# Designing a helical minibinder for a phage XkdN-like protein

A long strip of hydrophobic side chains bordered by charges poses a mixed chemical problem. A binder must cover the nonpolar surface closely while leaving each nearby charge either a partner or access to water. The phage XkdN-like protein from Parvimonas presents such a site, and a 67-residue minibinder meets it with two helices.

Target sequence: MNPTTAKKLMIAESQVFYNGVEYDKIKSLIFKKTENGIKACAELLDKNKNSLTTAFLKDIKIDETEDKERINIDDLYFSGLQSEFKRNALLCINSLGISNYKLALTEIRAIISVITDLEEALEQKVGSKEEEEKEK

Starting binder sequence: NNALDGNLSPEELAAKLRELARLSDIIMPLYREAIYILDERPGDFRSLIITIRMAKEYNRERVRVMQ

A model of the two together, with the target as the first chain:
């Protein structure tokens, strides 16, 4: 699978398949610069949630009903971004509330990426709605 | 480029901490409003995008103050 799809599945916490085995979710994505280009791997959480299996992205699959799951993946991705933003925002609110500005700054730097991804997803939602109204 | 780790006088450090506190008083309500929209008005994407854009701008200003 490509890195963009893998990122979406990770944020969505969707199940994936590797060597015919179902895994609970993609726990992390690993990109290493090598002499032959960028190496892309994922750490997969076992269904029992006890261990991680490392796999090349090219070997990881979505279920055989991919078209339905792809529609759900975009919706789950959007929901996942909202949840990730809320979690990070609450951490920032707490750190600011106790005047731990060094920790809050670290959390603010981390949340900028989530805010950027959420903003992009929201722009697509708003843009699609405007195009529908324009066609009517 | 963290100014808290630099060679600041006590006066300069105190001024930076006061500015960070002021920005915190702006940022916290924006995060609370965004969470409120997500919880109570989940389809109001325009209000959410406006709120998170404002939060992002003040986050960038806070990073700048720390430099």
């Amino acid at each position: 699978m490509n890195p963009t799809t893998a990122k979406k599945l990770m944020i969505a916490e969707s199940q994936v398949f590797y060597n015919g085995v179902e895994y609970d979710k993609i726990k992390s994505l690993i990109f290493k610069k090598t002499e032959n280009g960028i190496k892309a791997c994922a750490e997969l959480l076992d269904k029992n949630k006890n261990s991680l299996t490392t796999a090349f992205l090219k070997d990881i699959k979505i279920d055989e009903t991919e078209d339905k799951e792809r529609i759900n993946i975009d919706d789950l991705y959007f929901s996942g971004l909202q949840s990730e933003f809320k979690r990070n925002a609450l951490l920032c609110i707490n750190s600011l509330g106790i005047s731990n500005y060094k920790l809050a700054l670290t959390e603010i730097r981390a949340i900028i990426s989530v805010i950027t991804d959420l903003e992009e997803a929201l722009e697509q939602k708003v843009g699609s709605k405007e195009e529908e109204e324009k066609e009517k | 480029n963290n100014a808290l780790d630099g060679n600041l006088s006590p006066e300069e450090l105190a001024a930076k901490l006061r500015e960070l506190a002021r920005l915190s008083d702006i940022i916290m309500p924006l995060y609370r409003e965004a969470i409120y929209i997500l919880d109570e008005r989940p389809g109001d994407f325009r209000s959410l995008i406006i709120t998170i854009r404002m939060a992002k701008e003040y986050n960038r200003e806070r990073v700048r103050v720390m430099q």

All structures and binding outcomes here are computational estimates, and none has been measured. Substitutions are always in the binder. Each variant is compared with the reference, meaning the best design so far, which is initially the starting sequence.

## Aromatic side chains on both helices

Y31G/R32Q/F45W has a far lower predicted affinity. In the reference, binder Y31 lies among target F85, A89, C92, I93 and I111, binder R32 rests on target I93, and binder F45 meets target F78, L122 and K125. The variant cannot be placed reliably on the target. Glycine removes a ring and tends to destabilize helices, while tryptophan needs extra room, but the effects of the three substitutions cannot be separated.

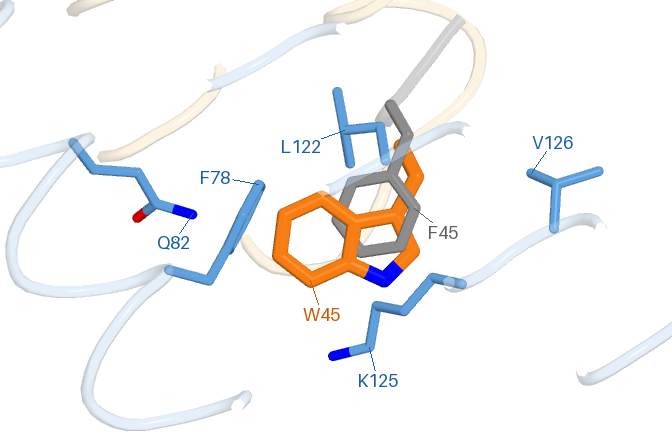
F45W near target F78, L122 and K125, with the old side chain in gray, the new one in orange and target residues in blue. Throughout, dashed lines are the polar contacts of just the one model drawn; some don't hold up in repeat predictions, and the text doesn't count them.

## Helix 2 and the acidic patch

With R53M, predicted affinity decreases sharply. Binder R53 forms salt bridges with target E119 and E123. The variant has no dependable pose, but methionine is long and uncharged, so lost charge pairing is a likely cause.

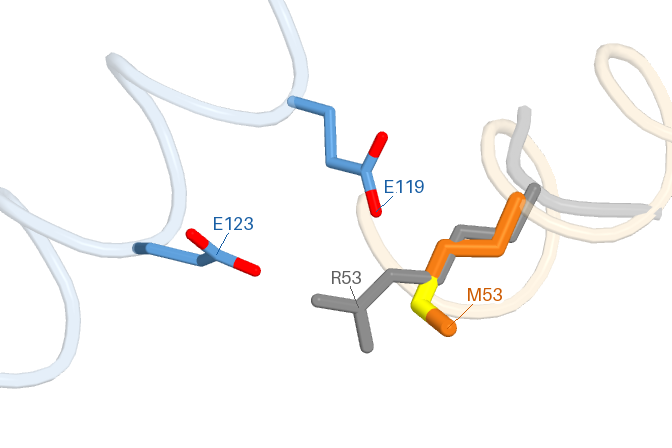
R53M beside target E119 and E123.

I52K also lowers predicted affinity greatly. Binder I52 sits against target F85, I115, L118 and E119, in largely hydrophobic surroundings. Although the lysine's contacts are uncertain, burying its charge probably costs more than the nearby glutamate can repay.

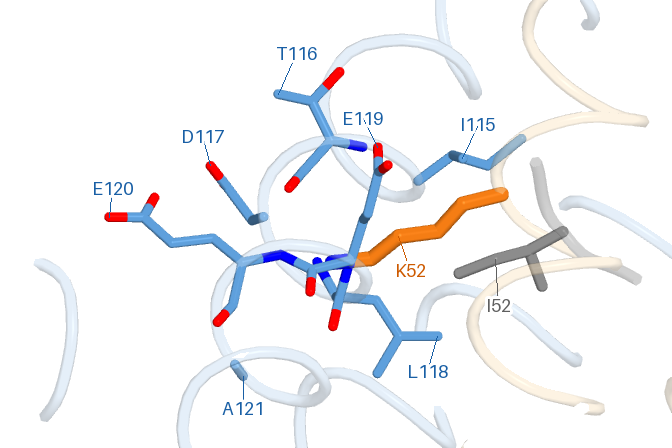
I52K laid onto the reference pose, near target I115, L118 and E119.

Predicted affinity is lower for K56Y. Binder K56 lays its carbon chain on target I115 and pairs its charged tip with target E119. Tyrosine could supply packing but not the charge, a plausible explanation that the uncertain pose cannot confirm.

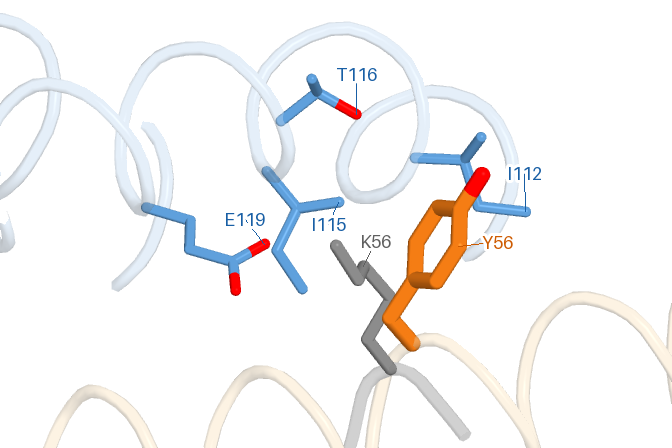
K56Y with target I112, I115, T116 and E119.

R53N decreases predicted affinity and leaves the binding geometry unresolved. Asparagine is polar, but it is short and neutral and cannot reproduce the arginine's salt bridges to target E119 and E123.

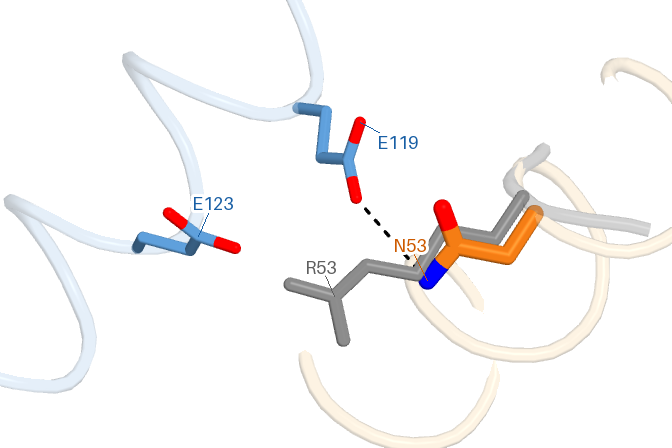
R53N beside target E119 and E123.

## Flanks and ends of the interface

L48I gives a lower predicted affinity. Binder L48 leans on target L122, and no trustworthy placement emerges for its isomer. Isoleucine branches closer to the backbone, which may spoil the fit or make helix 2 less stable.

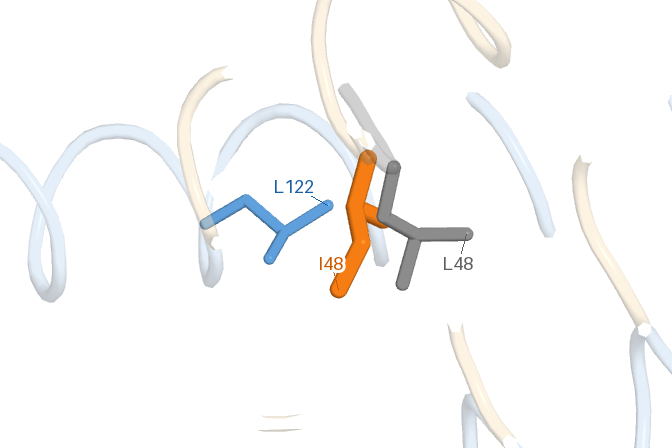
L48I next to target L122.

For D39L, predicted affinity is much lower. Binder D39, on helix 1, makes a salt bridge with target K86. The new contacts are unknown, but leucine presumably leaves that lysine without its partner.

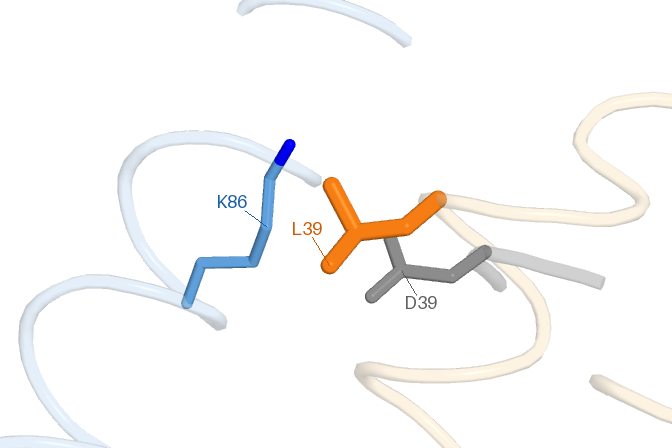
D39L next to target K86.

A21L/I49T/R62Q brings a large decrease in predicted affinity. In the reference, binder A21 only grazes target Y101, binder I49 contacts target E119, L122 and E123, and binder R62 lies on target I108. Leucine adds bulk, threonine removes nonpolar surface and glutamine removes a charge. With simultaneous changes and no reliable complex, none can be singled out.

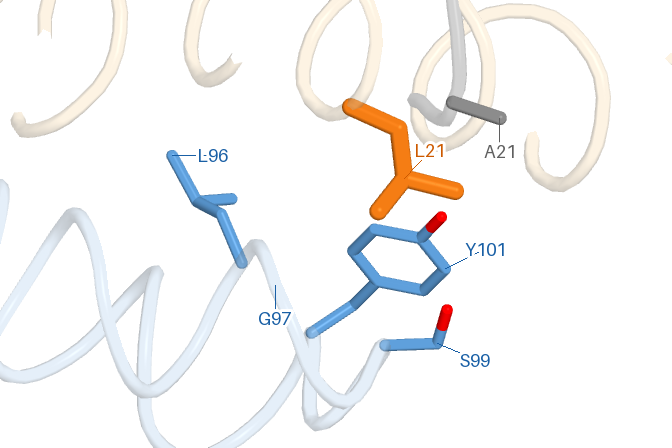
A21L laid onto the reference pose, near target L96, G97 and Y101.

Predicted affinity falls steeply with M28L/F45D/K56R, again without a settled pose. Binder M28 normally covers target I93 and L96, and binder K56 pairs with target E119. Their replacements are fairly conservative, whereas F45D puts a small charged group where a ring meets target F78 and L122. That makes it the chemical suspect, though it is not tested alone.

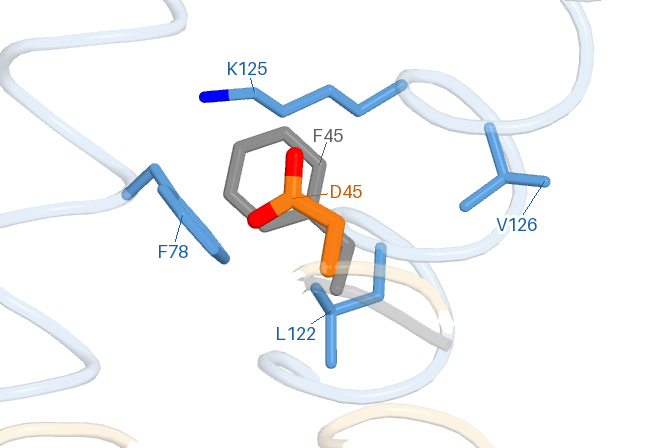
F45D among target F78, L122, K125 and V126.

R53H has a lower predicted affinity as well, and its placement is uncertain. Histidine is shorter than arginine and mostly neutral at physiological pH. Methionine, asparagine and histidine all fall short here, suggesting that target E119 and E123 favor a long, positive partner. The polar replacements cost less than the nonpolar one.

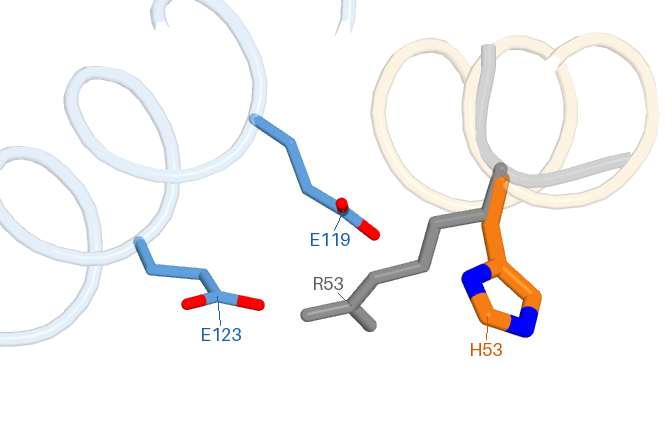
R53H beside target E119 and E123.

## The hydrophobic surface around target L96

With R62F, predicted affinity is far higher, and this variant becomes the reference. Where arginine touches only target I108, phenylalanine reaches target L96, Y101, L105 and I108. An uncharged ring probably suits this nonpolar cluster much better than a guanidinium group does.

The surrounding interface adjusts too. Binder I27, M28 and V63 gain contacts with target L96, G97 and L105, respectively, while binder Y31 loses its contact with target F85.

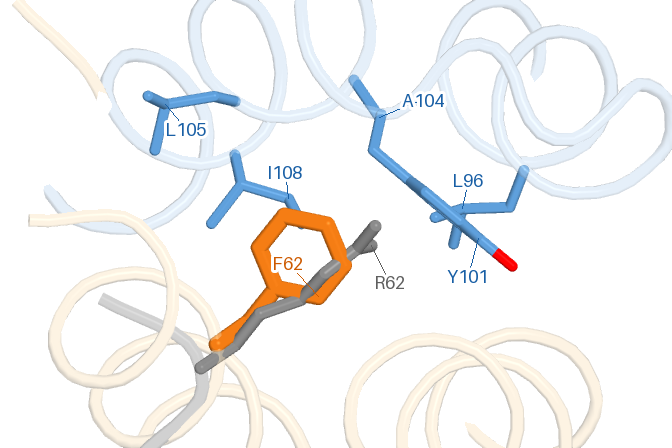
R62F among target L96, Y101, L105 and I108.

A21S/Y31L/F62M leaves predicted affinity about the same and is not carried forward. Binder S21, like the alanine, only brushes target Y101. Binder L31 keeps the tyrosine's partners and adds target F85, while binder M62 holds target L96 and I108 but gives up Y101 and L105. Elsewhere, binder R60 gains target I112 and binder M28 loses target G97. Gains may offset losses, so no single substitution is shown to be neutral, but nonaromatic hydrophobic residues at 31 and 62 are tolerated in this combination.

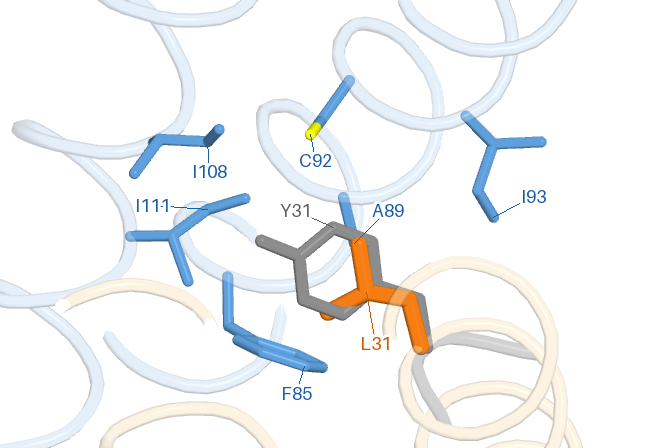
Y31L among target F85, A89, C92, I93 and I111.

## Where packing meets the charged rim

Predicted affinity is essentially unchanged by L38M, so the reference stays. Methionine keeps the leucine's contacts with target Q82 and F85 and extends to target K86, while binder M28 loses target G97. Either nonpolar side chain seems adequate here.

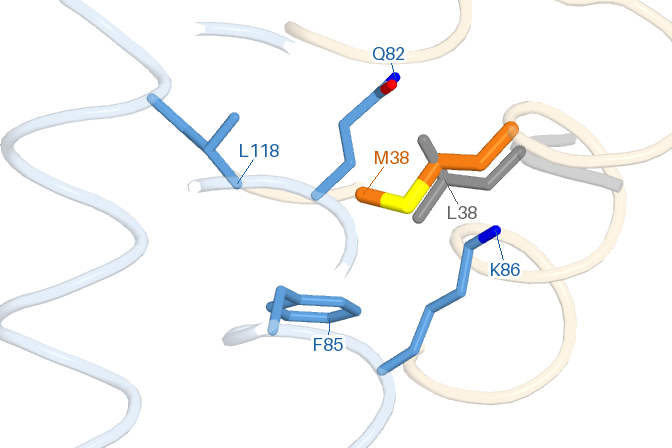
L38M near target Q82, F85 and K86.

E19L/I49L/V63E increases predicted affinity and becomes the reference, with F62 retained. Binder position 19 has no persistent target contact before or after. In the outgoing reference, binder I49 touches only target L122, whereas L49 also reaches target E119 and E123. Binder E63 preserves the valine's packing on target L105 and adds a salt bridge with target R109. The contact between binder M28 and target G97 is lost.

Broader packing and the new charge pair are both plausible contributors, as is the removal of β-branched residues from helix 2. No variant isolates their shares.

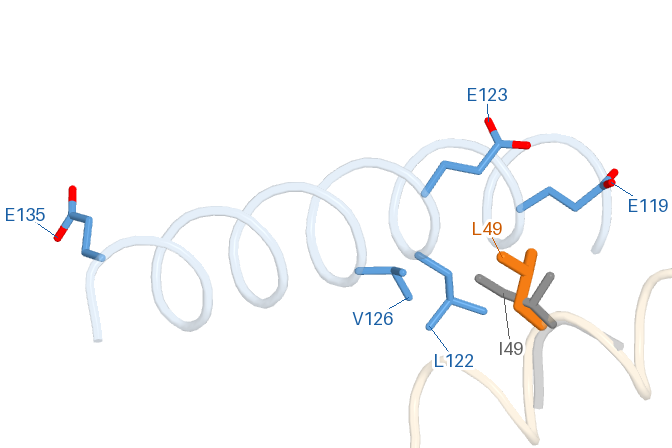
I49L near target E119, L122, E123 and V126.

On this new background, L38M again makes no appreciable difference to predicted affinity and is not kept. Methionine once more adds target K86 to Q82 and F85, and binder I52 picks up target L122. Additional contacts need not mean stronger predicted binding.

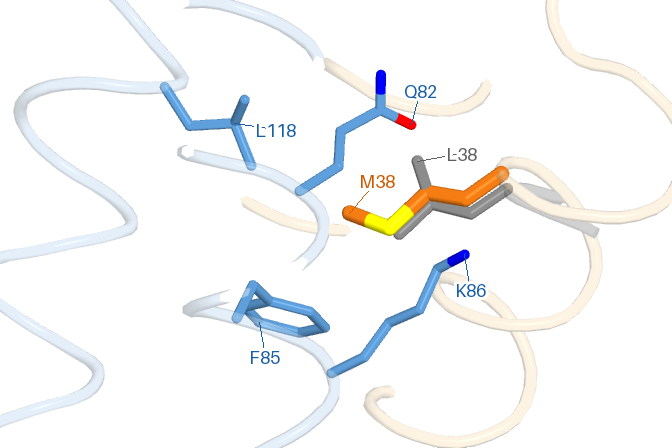
L38M with target Q82, F85, K86 and L118.

## Around target Y101, I108 and I112

F62N decreases predicted affinity. Asparagine retains target I108 but loses L96, Y101 and L105, and binder I27 also parts from target L96. Binder I35, I52 and E63 gain packing on target A89, F85 and R109, respectively, apparently without making up the difference. Together with the arginine and methionine results, this suggests that position 62 needs a sizeable nonpolar side chain.

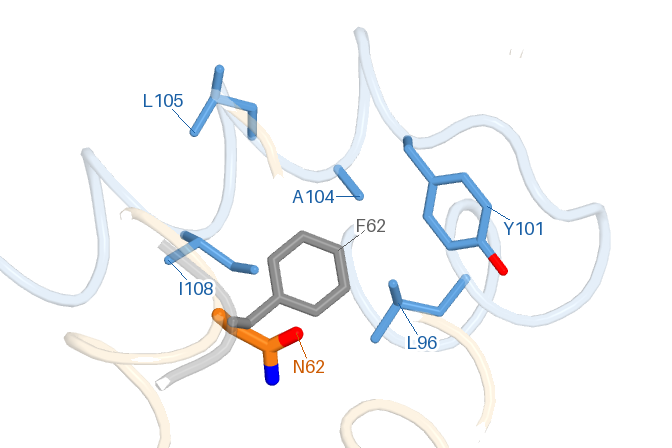
F62N among target L96, Y101, L105 and I108.

Predicted affinity is also lower with S24F. Serine touches target L96, and the ring extends to target Y101 and I108 as well. However, binder L20, I27 and L38 lose target Y101, L96 and F85, respectively, even as binder I35, I52 and E63 gain target A89, F85 and I112. The new ring shares its partners with binder F62, so it may crowd an occupied region and shift the helices.

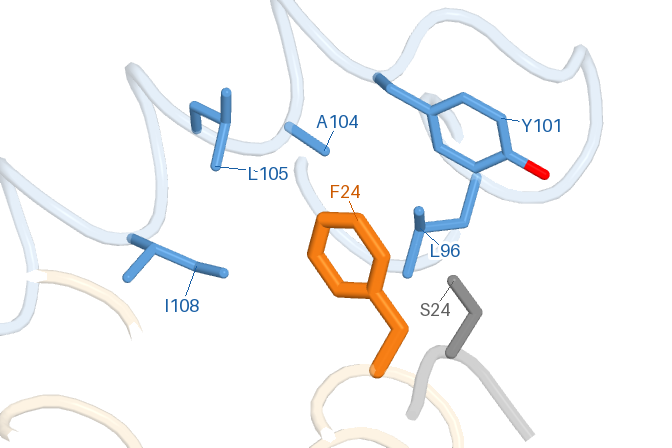
S24F near target L96, Y101 and I108.

R60K leaves predicted affinity roughly level, and arginine is retained. Both side chains rest on target I112, probably through their similar aliphatic stems.

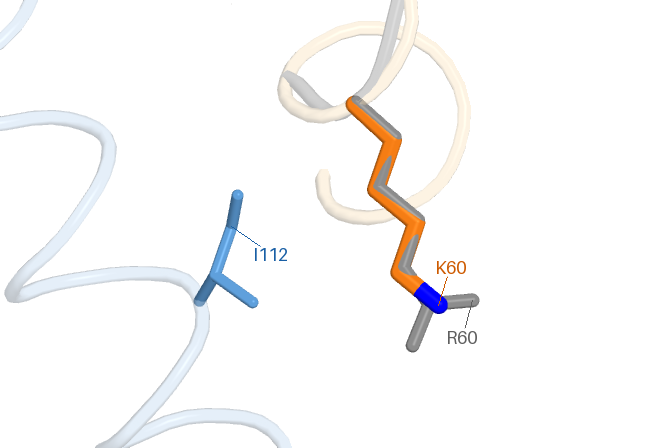
R60K next to target I112.

## The whole interface

The best design overall carries E19L/I49L/R62F/V63E. Its predicted affinity is far higher than that of the starting design, and its interface is modelled with confidence.

Final binder sequence: NNALDGNLSPEELAAKLRLLARLSDIIMPLYREAIYILDERPGDFRSLLITIRMAKEYNREFERVMQ

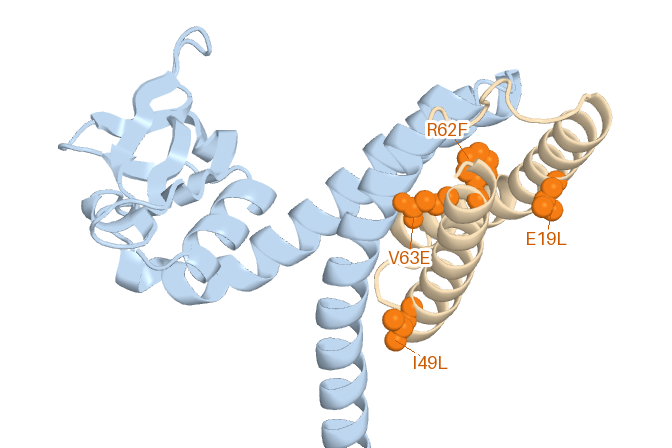
The final complex, with the target in pale blue, the binder in pale orange and side chains that differ from the start as orange spheres.

The predictions favor a large hydrophobic residue at binder position 62, facing target L96, Y101, L105 and I108, with phenylalanine best supported. Along the rest of the strip they favor isoleucine at 52 and leucine at 48, and they accept leucine or methionine at 38. Hydrophobic packing at 31, phenylalanine at 45 and leucine at 49 also appear suitable, though that evidence comes from combined substitutions.

At the rim they favor complementary charges: binder D39 for target K86, binder R53 for target E119 and E123, and binder K56 for target E119. Binder E63 opposite target R109 fits the same pattern, with less direct support, and position 60 takes arginine or lysine. The predictions argue against neutralizing positions 39, 53 or 56, placing a charge at 52 or a polar residue at 62, introducing β-branching at 48, and replacing the small residue at 24 with a bulky ring.